# A helical minibinder against a YceI family protein

## The starting interface

The starting design was a 63-residue minibinder with three helices, modelled against a YceI family protein from Phyllobacteriaceae.

Target sequence: MKMRTAFVAALLLFLASPRAVAAPSLSEAAGSYVIVPSQSVLAFAVPAVSGPGIKGRFARFEGTVDIPADSVEAARLTITIYPESVTTGQKRVDDFLKSDAVFDTRNERAIVFRSARVHRTGEDVATIEGNLTARGRTFRETFRARLADSRRGSLRFHVQGKVFRSRYGMDVGTPIYSNVVDFDMDLSVRRR

Starting design: MDKELIEYTFKAVEEKKNLPGLISFHESELAKAEKAGDDSPKGVLYELETTVLISLPKEKAAE

A model of the two together, with the target as the first chain:
């Protein structure tokens, strides 16, 4: 009786191998897509030496993702973010972030990422290297994208990356607030 | 940006060289900004920085 219980538990663990889970595959994601902002979240965080730091998101953005049928690594994507749409839940902080001390949204209306190289690192994972332009400065940045859901006509990606804000002229508050901006994004795209 | 203040802040935060002095300075600047009704980016920055500094563990802040 106890041996039967242990055998069933061991068998269930063996049969429930994580490898057998039906993860979506980038090989099947070919298509031309647009970002659906209302189903997406573009979140960021700036850690501090104590407490929660600054956490926010951008409410307005747009972009495209093109994935060729025969090569995920030939994929191209462009994302445009409108930093005037930043929100942290606190108006004074939002206004500070839009000021010429940070985003300078009166003079720099868009933050643009254009992919340059896509490297597939797994069935559902790729690194995306591209040029990020913010506050009139352009630097190469790398993000990690995981395909979280794939359906007919739509994809969902979880995207993460770390950016040094000082290179874009946004170093106010360092080192009390980190020079590193943590991006954590959920991007829903639909076939166009 | 005042380079001397940045370096002093770095030493206080990273090397714990006079962290109580840094906290006292920030509290004073925030008080001045609040009395003046300063809604400028500089005033908001002091508010943000002071909020972080006063939330540090008390044993560190009491050096």
């Amino acid at each position: 009786m106890k041996m039967r219980t242990a055998f069933v538990a061991a068998l269930l663990l063996f049969l429930a191998s994580p490898r057998a889970v039906a993860a979506p595959s980038l090989s099947e994601a070919a298509g031309s897509y647009v970002i659906v902002p209302s189903q997406s979240v573009l979140a960021f965080a700036v850690p501090a030496v104590s407490g929660p730091g600054i956490k926010g998101r951008f409410a307005r953005f747009e972009g495209t993702v093109d994935i060729p049928a025969d090569s995920v690594e030939a994929a191209r994507l462009t994302i445009t973010i409108y930093p005037e749409s930043v929100t942290t839940g606190q108006k004074r902080v939002d206004d500070f972030l839009k000021s010429d001390a940070v985003f300078d949204t009166r003079n720099e209306r868009a933050i643009v990422f254009r992919s340059a190289r896509v490297h597939r690192t797994g069935e559902d994972v790729a690194t995306i290297e591209g040029n990020l332009t913010a506050r009139g400065r352009t630097f190469r940045e790398t993000f990690r994208a995981r395909l979280a859901d794939s359906r007919r006509g739509s994809l969902r990606f979880h995207v993460q990356g770390k950016v040094f804000r000082s290179r874009y002229g946004m170093d106010v508050g360092t080192p009390i607030y980190s020079n590193v901006v943590d991006f954590d994004m959920d991007l829903s795209v639909r076939r166009r | 940006m005042d380079k001397e203040l940045i370096e002093y802040t770095f030493k206080a935060v990273e090397e714990k060289k006079n962290l109580p002095g840094l906290i006292s300075f920030h509290e004073s600047e925030l008080a001045k900004a609040e009395k003046a009704g300063d809604d400028s980016p500089k005033g908001v920055l002091y508010e943000l920085e002071t909020t972080v500094l006063i939330s540090l563990p008390k044993e560190k802040a009491a050096e």

Binder helix 3 formed most of the interface. Its P41, V44, L45 and L48 gathered around F96 on a target helix, while L48, E49, V52 and L53 met the target loop bearing I176 and Y177. Farther along, V52, S55 and L56 lay against the target loop around S50. From binder helix 1, T9 and F10 reached target P175, and binder D39 and E47 formed salt bridges with target R92. All structures and binding outcomes described here were predicted computationally, and none was measured.

## Contacts with target I176, S50 and R92

The first candidate, T9→F/E49→M, was predicted to bind far worse than the starting design. Binder T9 had rested against target P175 and I176, and binder E49 against I176. The variant could not be placed reliably on the target, so its new contacts were unknown. A phenyl ring may have crowded the loop, but the loss of the glutamate could equally have been responsible.

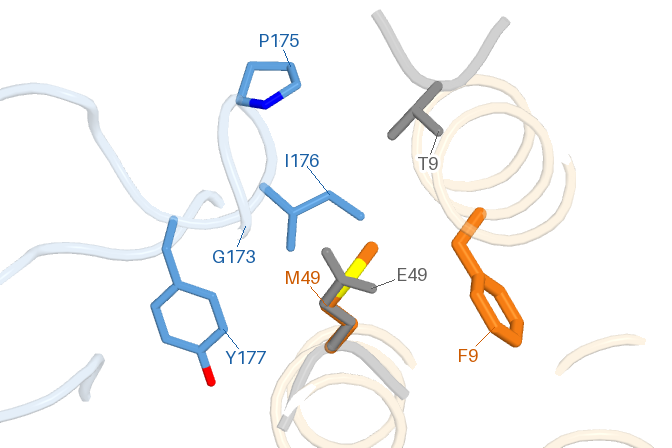
Binder edits T9→F/E49→M near target P175 and I176, with old side chains in gray, new ones in orange and target residues in blue. Each close-up shows one of several predicted models, with close polar atoms joined by dashes; the discussion ignores those that don't recur across predictions.

D39→Q/S55→V was computed to be strongly unfavorable. Binder D39, in a loop, had paired with target R92, and S55 on helix 3 had hydrogen-bonded to target S50. Glutamine lacks the charge and valine the hydroxyl, so either edit could have weakened a polar anchor. No dependable binding mode emerged.

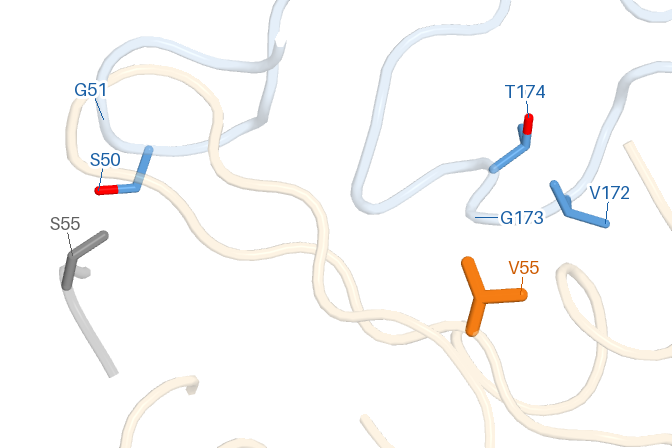
S55→V near target S50 and G51, with the variant laid onto the earlier design's pose.

M1→G/E47→Q left predicted binding essentially unchanged, and the starting design remained the running best. Binder position 1 made no lasting contact with either side chain. At position 47, the salt bridge to target R92 became a hydrogen bond, suggesting that a negative charge was dispensable there.

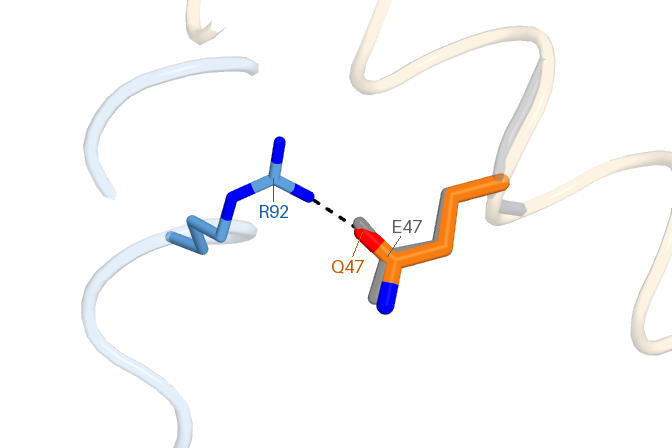
E47→Q beside target R92.

V13→I/N18→D was predicted to bind better and became the running best. On binder helix 1, V13 had only grazed target V49, P175 and I176, whereas the longer isoleucine settled against V49 and I176. Binder loop position 18 had no stable contact before or after. Elsewhere, binder H26 gained contact with target I176, F10 left target P175, and L48 lost its backbone hydrogen bond to target Y177. Fuller hydrophobic packing at position 13 was a plausible cause, although the edits were not tested separately.

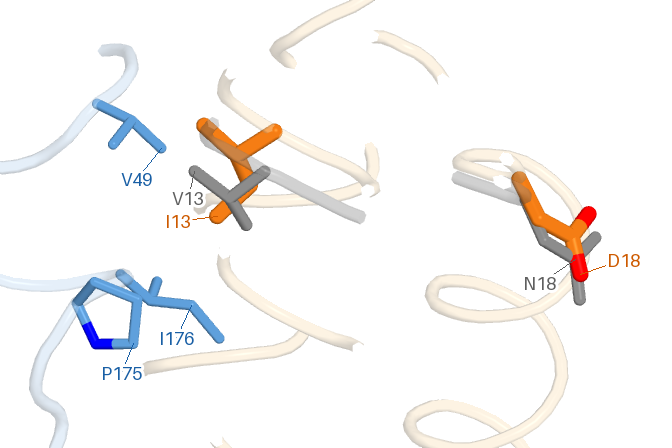
V13→I/N18→D, shown with target V49, P175 and I176.

## Helix 3 and its neighbors along the target loops

P41→F/E59→H was expected to reduce affinity sharply. In the running best, binder P41 sat against target F96 and S99. At the other end of helix 3, E59 touched target S50 and hydrogen-bonded to it and to the backbone of target G51. The variant had no well-defined position, perhaps because phenylalanine overfilled the proline's space or histidine could not reproduce the glutamate's bonds.

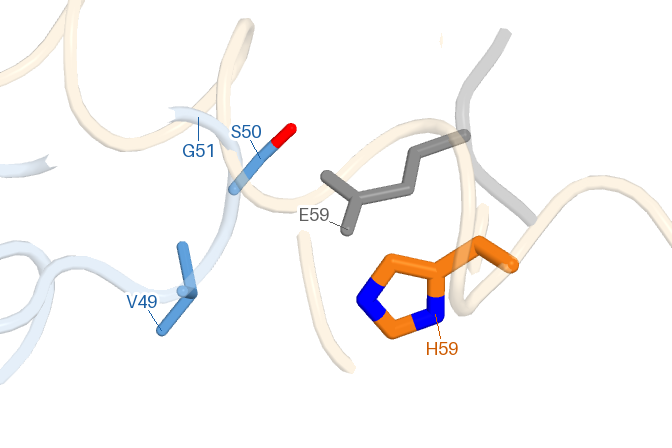
E59→H near target S50 and G51, with the variant superimposed on the earlier design's pose.

I13→N/E49→G/E59→D was predicted to destabilize the complex severely. Binder I13 had contacted target V49 and I176, E49 had leaned on target I176, and E59 had reached target S50 and G51. No trustworthy new contacts could be assigned. Each edit carried a possible cost: asparagine put a polar group at a hydrophobic contact, glycine removed a side chain and tends to loosen helices, and aspartate shortened the carboxylate's reach.

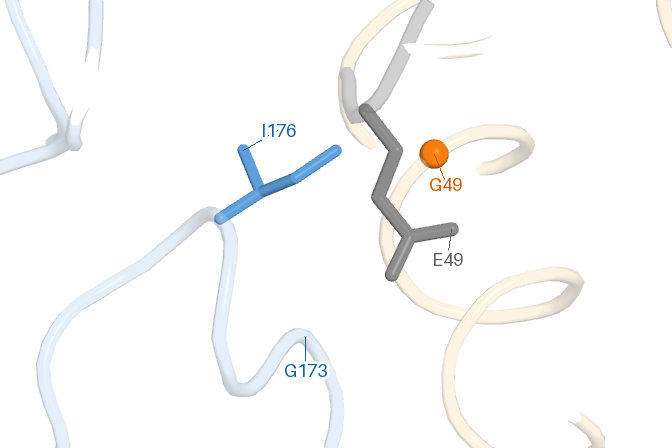
E49→G near target G173 and I176.

A large loss of affinity was also expected for M1→K/H26→N/L45→V. Binder M1 had touched target D171, H26 on helix 2 had met target I176, and L45 had lain against target F96. The shorter residues at 26 and 45 may have fallen short of their partners, though the variant's placement was too uncertain to show this.

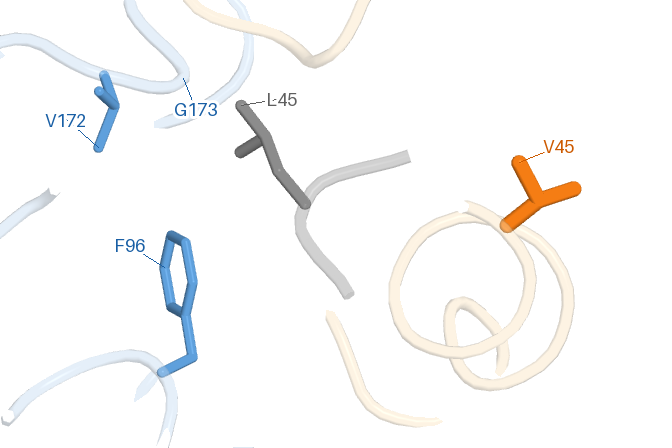
L45→V near target F96 and V172, with the variant overlaid on the earlier design's pose.

The candidate T9→V/V44→Y/L56→S was predicted to bind much worse. Binder T9 had adjoined target P175 and I176, V44 had contacted target F96, and L56 had covered target V49 and S50. No convincing complex was obtained. Tyrosine may have been too bulky at 44, and serine at 56 offered little of leucine's nonpolar surface.

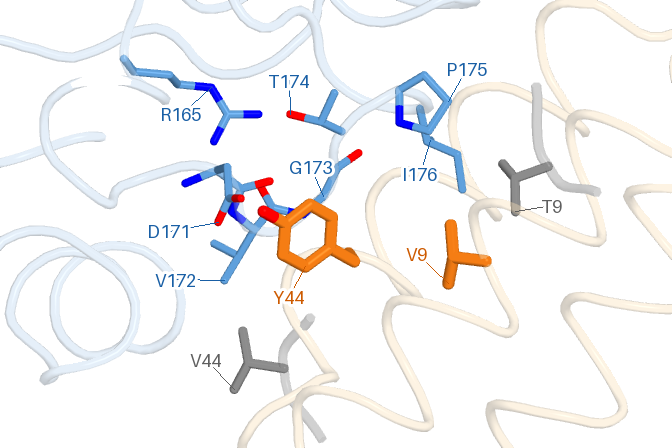
T9→V/V44→Y, shown with target V172, P175 and I176 after laying the variant onto the earlier design's pose.

I13→F/E49→W/L56→M was computed to be highly unfavorable. The original binder residues had together covered target V49, S50 and I176, and the variant found no reliable seat on them. All the replacements were hydrophobic, so nonpolar character alone appeared insufficient, and the aromatic rings may have exceeded the available room.

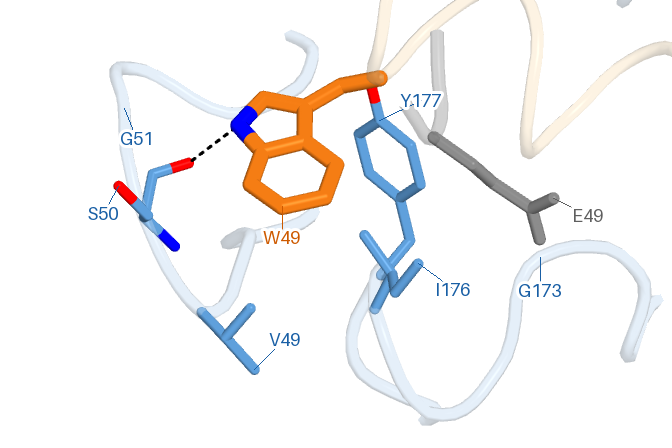
E49→W, shown with target V49, S50, I176 and Y177.

With L45→I/E49→K, the design was again predicted to bind far worse. Binder L45 had met target F96 and binder E49 had met target I176, but the contacts of their replacements could not be established. Isoleucine branches closer to the backbone than leucine and may have fitted the ring poorly, while lysine reversed the charge at 49.

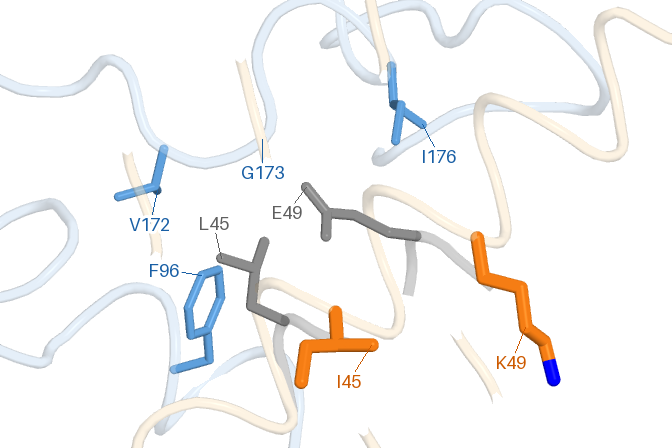
L45→I/E49→K near target F96 and I176, with the variant placed in the earlier design's pose.

E49→Q/E59→S was expected to reduce affinity greatly, and its binding mode was unresolved. Serine was probably too short to keep binder E59's hydrogen bonds to target S50 and G51. Glutamine nearly matches glutamate in shape, so binder E49's contact with target I176 offered no clear explanation. The design carrying V13→I/N18→D remained the running best.

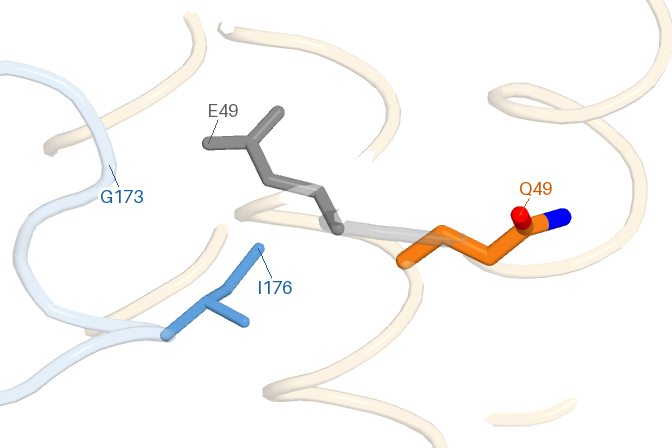
E49→Q near target G173 and I176, with the variant superimposed on the earlier design's pose.

P41→W/S55→H was predicted to destabilize the complex markedly. Compact binder residues had occupied both sites, with P41 against target F96 and S99 and S55 hydrogen-bonded to target S50. The variant did not dock convincingly. As with the earlier replacements at these positions, added bulk was a possible cause, but neither edit was isolated.

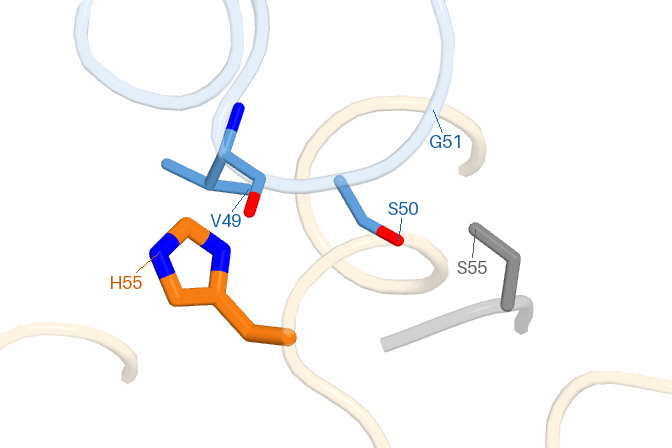
S55→H near target V49, S50 and G51, with the variant overlaid on the earlier design's pose.

## The middle of helix 3

E47→I/V52→T was predicted to bind far better and became the running best. Binder I47 lay against target R92 in place of the salt bridge, plausibly using the nonpolar part of the arginine side chain. This agreed with the earlier sign that position 47 needed no charge. Binder T52 kept valine's contacts with target S50 and I176 but lost those with target A48 and Y177.

The contacts of binder helix 1 also changed. I6 gained target I176 and F10 gained target V49 and P175, while T9 left target P175 and I176, and I13 left target V49. The improvement may therefore have reflected a broader resettling of the interface, and it could not be credited to either edit alone.

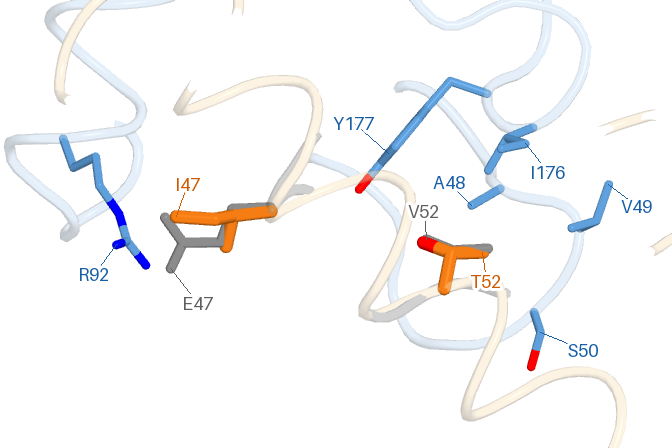
E47→I/V52→T, shown with target S50, R92, I176 and Y177.

V44→W/L48→T was computed to be strongly unfavorable and was not kept. Binder W44 retained valine's contacts with target R92 and F96 and added target V93. Binder T48 still touched target Y177 but no longer reached F96. Target R92 also lost its salt bridge with binder E34 and its contact with binder I47, and binder L56 lost a backbone hydrogen bond to target S50. The tryptophan may have displaced the arginine's partners while the threonine left a gap beside F96.

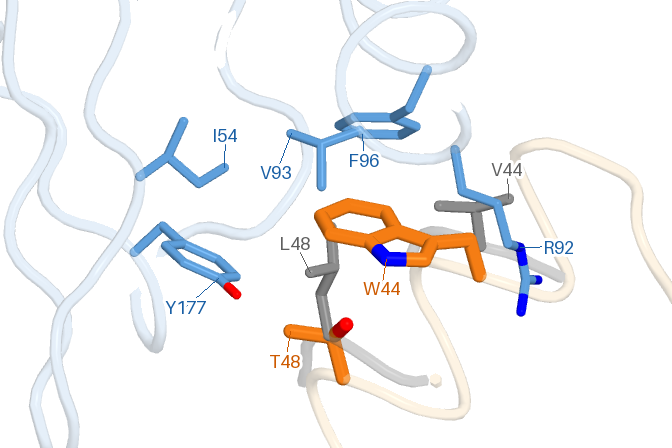
V44→W/L48→T among target R92, V93, F96 and Y177.

## The periphery and the hydrophobic face

I13→V/P20→K/P57→L was expected to enhance affinity, and all its edits were carried forward. Binder position 13 had by now lost steady contact with the target, and none of the edited sites engaged it before or after. Binder T52 lost its contact with target S50, so the contacts did not explain the gain. Proline lacks the backbone NH used in helical hydrogen bonding, and replacing it may have steadied helix 2 at position 20 or helix 3 at position 57.

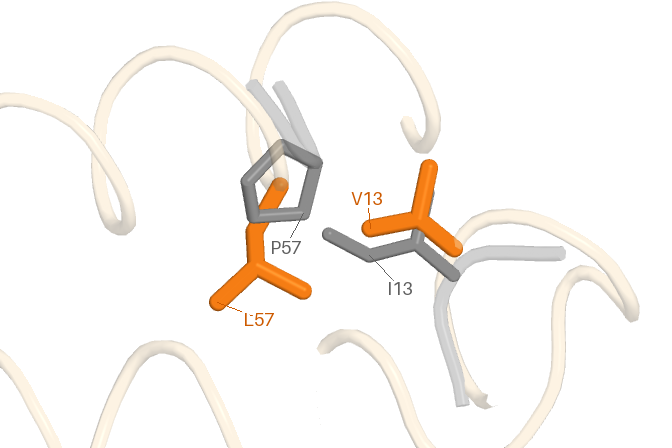
I13→V/P57→L, with no target residue close enough to be drawn.

F10→L/L48→Q/L53→V was predicted to bind far worse than the running best. Binder F10 had spanned target V49, P175 and I176, L48 had bridged target F96 and Y177, and L53 had rested on target I176. The variant's position could not be determined with confidence. Smaller side chains at 10 and 53 and a polar one at 48 probably eroded the hydrophobic face, in unknown proportions.

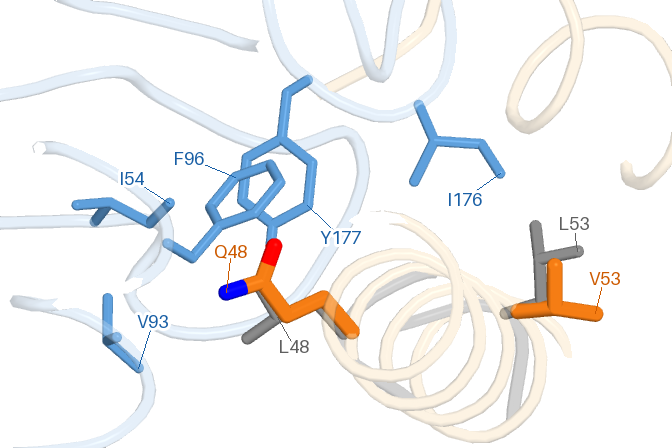
L48→Q/L53→V near target F96, I176 and Y177, with the variant laid onto the earlier design's pose.

## The complete interface

The best design overall came from the I13→V/P20→K/P57→L candidate. It differed from the start by N18→D/P20→K/E47→I/V52→T/P57→L, position 13 having returned to valine. It was predicted to bind far better than the starting design, and its interface was modelled with confidence.

Final design: MDKELIEYTFKAVEEKKDLKGLISFHESELAKAEKAGDDSPKGVLYILETTTLISLLKEKAAE

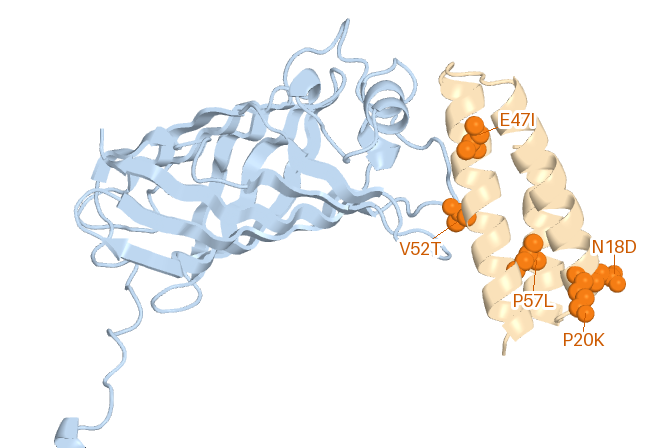
The whole final complex, with the target in pale blue, the binder in pale orange and side chains that differ from the start as orange spheres.

The predictions favored a closely fitted, largely nonpolar face over target F96, P175, I176 and Y177. Around F96, this meant compact binder residues at P41 and V44 and leucines at 45 and 48, with L48 also reaching Y177. Binder I6, F10, E49, T52 and L53 surrounded target I176, and T52 hydrogen-bonded to target Y177 in the final model.

At the edges, the favored design met target R92 with nonpolar I47 and a salt bridge from E34. It held target S50 through hydrogen bonds from a small serine at 55 and a long glutamate at 59, while binder L56 added a backbone hydrogen bond and covered target V49. Away from the interface, the predictions appeared to prefer helices without prolines at 20 and 57.

The predictions disfavored candidates that placed aromatic bulk at binder positions 41 or 44, shortened the contacting leucines or made them polar, or replaced E49, S55 or E59. Because every candidate combined edits, these preferences were better supported as a pattern than as rules for any single position.